Q: The site on human Hikeshi includes the chain's very first residue, a methionine, near a proline-bearing loop.

The target is: MFGCLVAGRLVQTAAQQVAEDKFVFDLPDYESINHVVVFMLGTIPFPEGMGGSVYFSYPDSNGMPVWQLLGFVTNGKPSAIFKISGLKSGEGSQHPFGAMNIVRTPSVAQIGISVELLDSMAQQTPVGNAAVSSVDSFTQFTQKMLDNFYNFASSFAVSQAQMTPSPSEMFIPANVVLKWYENFQRRLAQNPLFW

The starting minibinder is: SDRERLILLAKWAAILLRMALRLARQGNTEEAKELIEKAILYLRRIEKLATTPEEEEIVEQAIEAAQEALQLLEQGKPDEVEEILQEAIELLEELIQ

This is the structural model for those sequences.
């Protein structure tokens, strides 16, 4: 359903589902994190009239979670980048994750996603310091990276007549790379967020 | 995979039915009916992806429960809808596992 990415870390794709409509990602060592990317994962979008409210949570001095609304992900904006570096001591927002919270250590923050009606989301106000980016820019960047990778890898392709193989060298037929590239592009064009 | 799509559709259908239950509790009967109708569309897509007799039976029972909930709301019986919607949600949880 959802993915969460922090620069220099593995992408998280297995959110903890804490209710039918609520999903959580753990962020260990959250004090070192400045930005978080939240995105829709899979081929099936939100139901019509629904979207996701995205929250950041950190433990206060008593170990109690403080929740702050970062912003939204929707079918029209299925990926967003949020700046969290300035939020680690801010005031809490009204939020739907109260008693559904998971016990956590003082060094672990969370990203919470609450699936909600768009009408309900329209009445919510994100914290003012969170950064947001458009899905079109992310899709264009991803496409340019894929094209660059394909062009780079193809420049090392050799014909059978040009090969001087050694026992320790392994070769990938160029047509395998092309097949992977074409399949990935097709999937990305059908759903820019299949990743 | 078709299994991954089936699970994702079942998760969305369960969210739709849970939201419909909340709306029915608030007296928002027409909005609750709209969400149940959307959930049935998702259940019909699950039915097309079902590959075992067990999956086919589960999704058929979930459709029947959702349709009964619509009838109860049309009859002005929102208090009786909760148990039927909860049954449908539990059936969807079986598909997800």
């Amino acid at each position: 359903m959802f993915g969460c990415l922090v620069a220099g870390r593995l992408v998280q794709t297995a959110a903890q589902q804490v209710a039918e409509d609520k999903f959580v990602f753990d962020l260990p060592d959250y004090e070192s994190i400045n930005h978080v990317v939240v995105f829709m994962l899979g081929t099936i979008p939100f139901p019509e009239g629904m979207g996701g409210s995205v929250y950041f949570s950190y433990p206060d001095s008593n170990g109690m979670p403080v929740w702050q609304l970062l912003g939204f992900v929707t079918n029209g904006k299925p990926s967003a980048i949020f700046k969290i570096s300035g939020l680690k001591s801010g005031e809490g927002s009204q939020h739907p994750f109260g008693a559904m919270n998971i016990v956590r250590t003082p060094s672990v923050a969370q990203i919470g996603i609450s699936v909600e009606l768009l009408d309900s989301m329209a009445q919510q106000t994100p914290v003012g310091n969170a950064a947001v980016s458009s899905v079109d820019s992310f899709t264009q960047f991803t496409q340019k990276m894929l094209d660059n990778f394909y062009n780079f890898a193809s420049s090392f392709a050799v014909s059978q007549a040009q090969m001087t193989p050694s026992p320790s060298e392994m070769f990938i037929p160029a047509n395998v790379v092309l097949k992977w590239y074409e399949n990935f592009q097709r999937r990305l064009a059908q759903n820019p967020l299949f990743w | 995979s078709d299994r991954e799509r089936l699970i994702l559709l079942a998760k969305w259908a369960a969210i739709l039915l849970r939201m419909a239950l909340r709306l029915a509790r608030q007296g928002n009967t027409e909005e609750a009916k709209e969400l149940i109708e959307k959930a049935i569309l998702y259940l019909r897509r699950i039915e097309k992806l079902a590959t075992t007799p067990e999956e086919e039976e589960i999704v058929e029972q979930a459709i029947e429960a959702a349709q009964e909930a619509l009838q109860l709301l049309e009859q002005g019986k929102p208090d009786e809808v909760e148990e039927i919607l909860q049954e449908a949600i539990e059936l969807l949880e079986e598909l997800i596992q």

How do they meet?

A: All structures and binding outcomes here are computed predictions, not measurements. The binder's first helix lies across target Met1, Ile44, Pro47 and Val115, with acidic target residues around the edge.

Q: The first candidate has lysine in place of Met19, which touches target Leu117, plus lysine in place of Glu31 and arginine in place of Glu34, both without steady contacts. How does the bound state respond?

A: It is predicted to be essentially unaltered, so the start remains the working design. Lys19 pairs with target Asp21 and Glu116, and Lys31 with target Asp119. The cost of shedding water may offset these salt bridges.

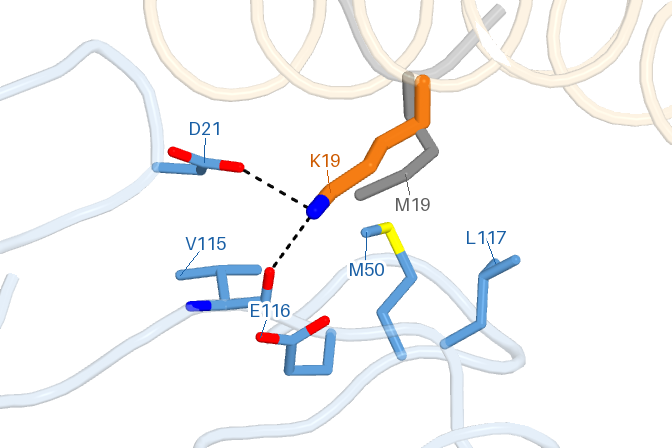
Lysine (orange) in place of Met19 (gray), with target Asp21, Glu116 and Leu117 in blue. These views use one predicted model apiece and draw its polar contacts as dashes; the text counts only contacts that most of the models share.

Q: Take leucine in place of both Lys11 and Trp12, and asparagine in place of Arg18. The originals meet target Met1, the Ile44 to Pro47 loop and Glu20, respectively. Is the binder less sticky?

A: Yes, far less in the prediction, with no reliable placement. Lost loop packing and a lost salt bridge could both contribute.

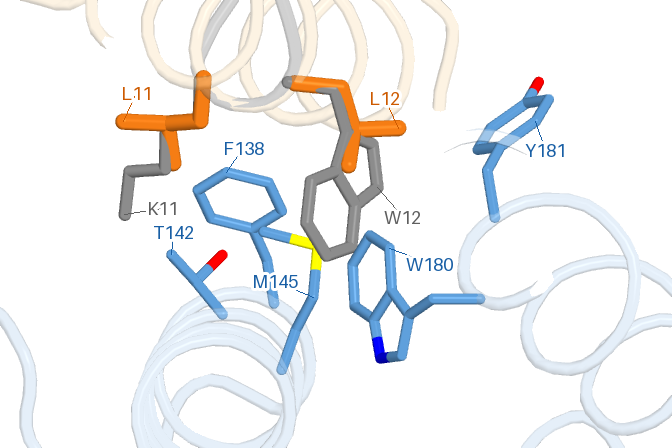
Leucines in place of Lys11 and Trp12, the old binder overlaid on the new pose, by target Phe138, Trp180 and Tyr181.

Q: Does affinity survive lysine in place of Met19 together with leucine in place of Ile15, which rests against target Phe23 and Val115?

A: No, predicted affinity drops sharply and the pose becomes uncertain. Lys19 is tolerated in the earlier combination, so suspicion falls on leucine's different branching, though it isn't isolated.

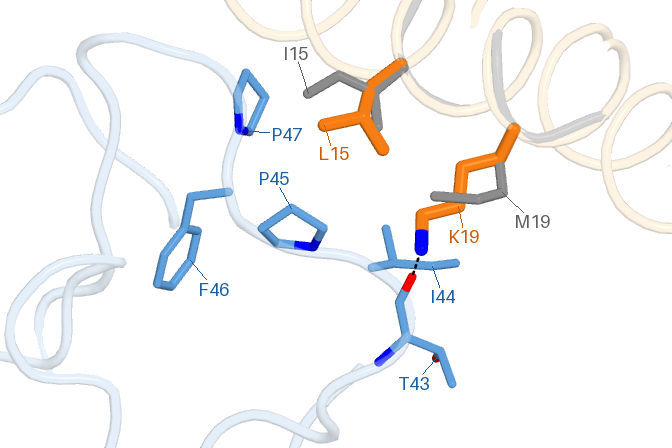
Leucine in place of Ile15 and lysine in place of Met19, the old binder overlaid on the new pose, by target Thr43 to Pro47.

Q: I can only afford improvements. Consider arginine in place of Gln26 and Glu93, tyrosine in place of Lys38, and glutamate in place of Leu41. Lys38 hydrogen-bonds to target Glu48's backbone, Glu93 sits near target Glu20, and the others lack steady contacts. Does this qualify?

A: It qualifies; predicted binding goes up, and this becomes the working design. Tyr38 leans on target Glu48, and Arg93 pairs with target Glu20. Turning repulsion into attraction plausibly helps, but the four mutations share the credit.

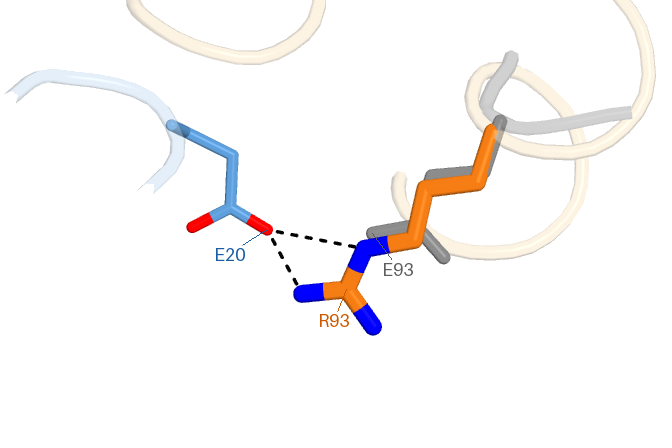
Arginine in place of Glu93, with target Glu20.

Q: How does tyrosine in place of Glu34, a second-helix residue with no lasting target contact, affect the bound state?

A: The modelled complex is destabilised. Tyr34 only grazes target Glu48, and the contacts don't clearly explain the loss.

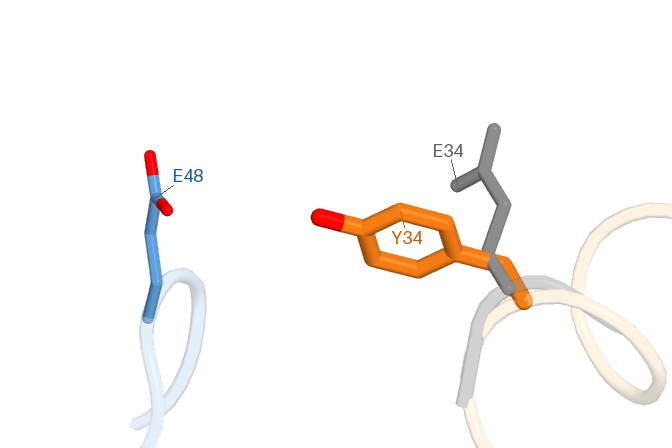
Tyrosine in place of Glu34, with target Glu48.

Q: Is the binder less sticky with that same mutation plus arginine in place of Glu90, which also lacks a target partner?

A: Yes, it is predicted to be less sticky. Neither new residue holds the target. Both candidates share Tyr34, but why it would hurt is unclear.

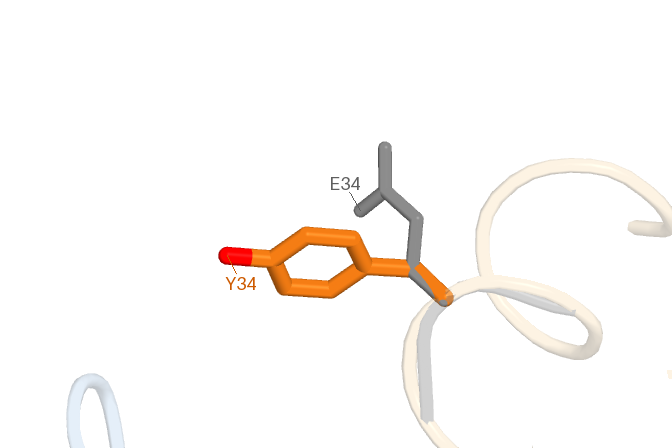
Tyrosine in place of Glu34, the old binder overlaid on the new pose, with no target residue close enough to draw.

Q: Binder Leu8 lies against target Met1 and Ile44. Does aspartate in its place leave affinity intact?

A: Yes, computed affinity is about the same, and Leu8 stays. Asp8 still touches target Ile44 and hydrogen-bonds to Thr43 beside it, perhaps compensating for lost packing.

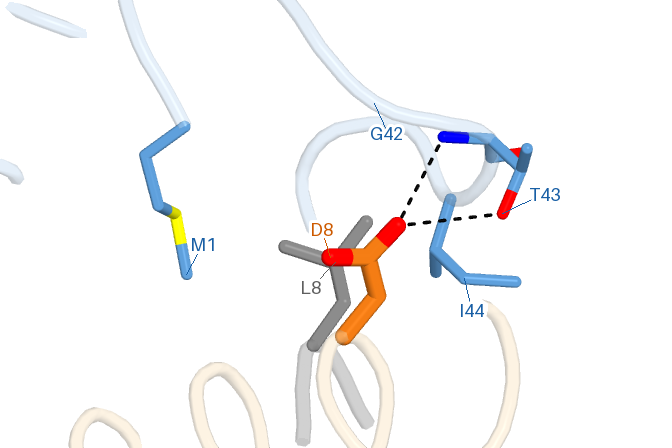
Aspartate in place of Leu8, with target Met1, Thr43 and Ile44.

Q: Would tyrosine in place of Ile96, on the fourth helix without steady target contact, earn a place in my budget?

A: It would; predicted binding rises, and it joins the working design. Tyr96 merely brushes target Gln17 and Glu20, too little to explain the gain.

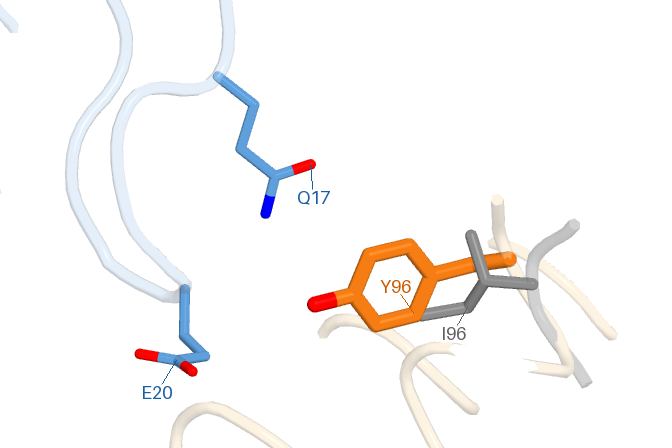
Tyrosine in place of Ile96, with target Gln17 and Glu20.

Q: What happens to the complex with isoleucine in place of Leu8, against target Met1 and Ile44, and lysine in place of Met19, now against target Met50 and Leu117?

A: Its predicted stability hardly changes, so neither is kept. Ile8 retains leucine's partners, while Lys19 gives up target Leu117 and pairs with target Asp21, apparently an even trade.

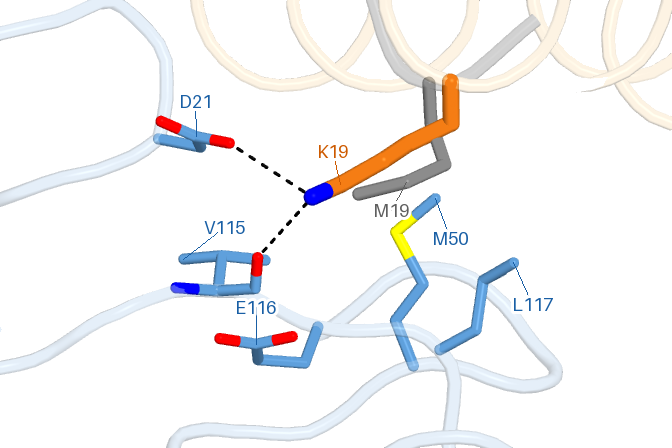
Lysine in place of Met19, with target Asp21, Met50 and Val115.

Q: Take alanine in place of Leu16, serine in place of Arg18 and methionine in place of Tyr38. The originals touch target Pro47, Glu20 and, lightly, Glu48. Does stickiness fall?

A: No, it is modelled as about equally sticky, and the working design stands. The Glu20 salt bridge from position 18 goes, but Met38 covers target Pro47 and Glu48, possibly offsetting the smaller side chains.

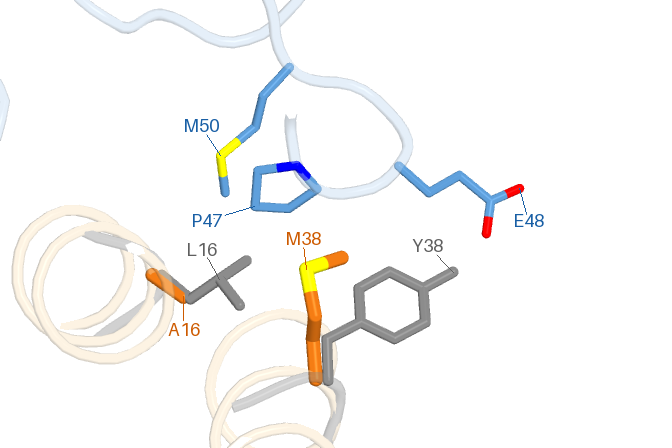
Methionine in place of Tyr38 and alanine in place of Leu16, with target Pro47, Glu48 and Met50.

Q: Does isoleucine in place of Leu8 alone, beside target Met1 and Ile44, preserve affinity?

A: Yes, expected affinity holds, without a gain to carry forward. Ile8 touches the same pair, suggesting a permissive position.

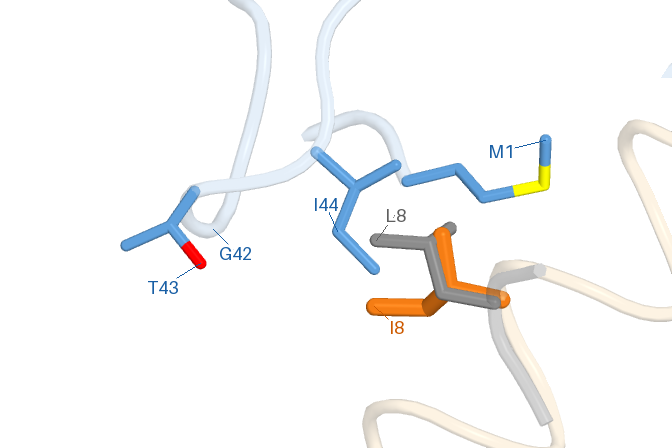
Isoleucine in place of Leu8, with target Met1 and Ile44.

Q: Is arginine in place of Glu31, which has no steady target partner, worth paying for?

A: It is; predicted binding goes up, and the working design takes it. Arg31 forms a salt bridge with target Asp119. Lysine makes that bridge in the first candidate without a gain, so either arginine's geometry matters or the accompanying mutations mask a benefit.

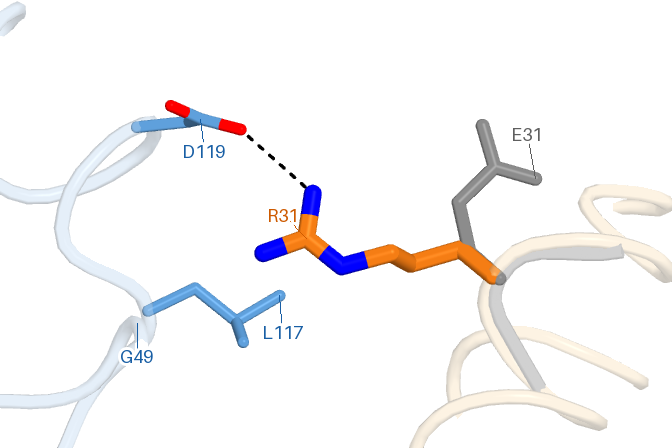
Arginine in place of Glu31, with target Leu117 and Asp119.

Q: Binder Tyr38 now hydrogen-bonds to target Glu48. How would you characterise the bound state with asparagine in its place?

A: Much the same in the prediction, so Tyr38 stays. Asn38 only skims target Pro47 and Glu48, suggesting that bond is dispensable.

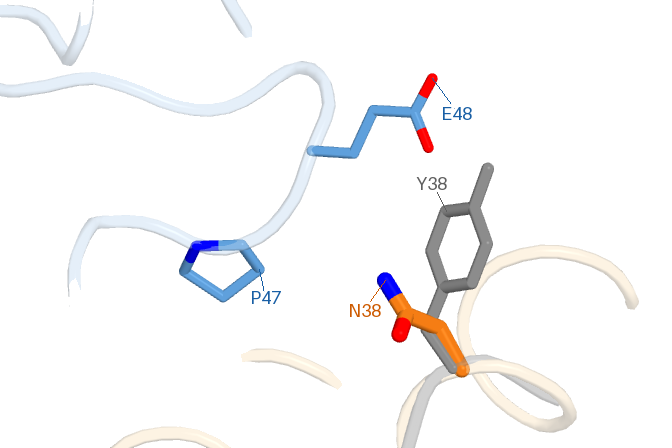
Asparagine in place of Tyr38, with target Pro47 and Glu48.

Q: Binder Trp12 nestles among target Met1, Met40, Val115 and the loop, hydrogen-bonding to the backbone of Ile44 and Pro45. Is the binder less sticky with leucine in its place?

A: Yes, predicted binding is far weaker, and no dependable pose emerges. Leucine is smaller and lacks the indole's hydrogen-bond donor, so it probably cannot anchor the helix.

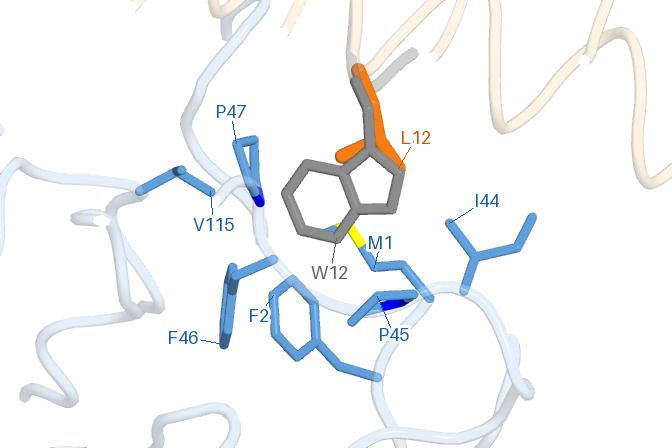
Leucine in place of Trp12, with target Met1, Ile44 to Pro47, and Val115.

Q: Which design comes out best overall?

A: The one carrying Arg26, Arg31, Tyr38, Glu41, Arg93 and Tyr96. It is predicted to bind far better than the start, with a confidently modelled interface.

Its sequence is: SDRERLILLAKWAAILLRMALRLARRGNTERAKELIEYAIEYLRRIEKLATTPEEEEIVEQAIEAAQEALQLLEQGKPDEVEEILQEAIELLRELYQ

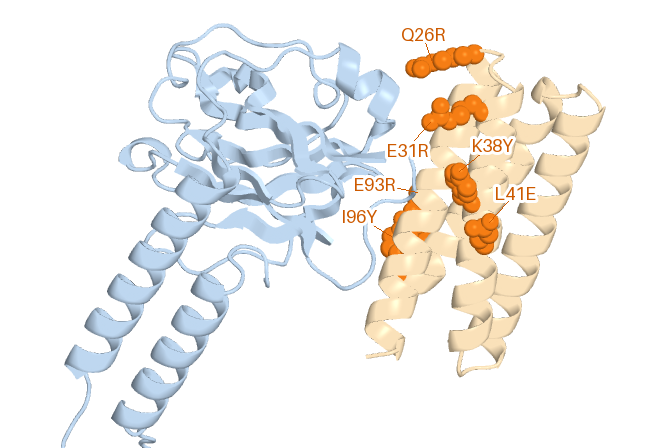
The final complex, target pale blue and binder pale orange, with side chains that differ from the start as orange spheres.

Q: What does this target want from a binder?

A: The predictions favor tryptophan at binder position 12, packed against the target loop and bonded to its backbone, and probably isoleucine at 15. At the acidic rim they favor arginine at 31, facing target Asp119, and possibly at 93, facing target Glu20. Tyrosine at 96 helps for unclear reasons. Binder positions 8, 19 and 38 accept both polar and nonpolar side chains, and extra salt bridges don't guarantee a gain. The predictions argue against shrinking Trp12, against tyrosine at 34 and, less certainly, against leucine at 15.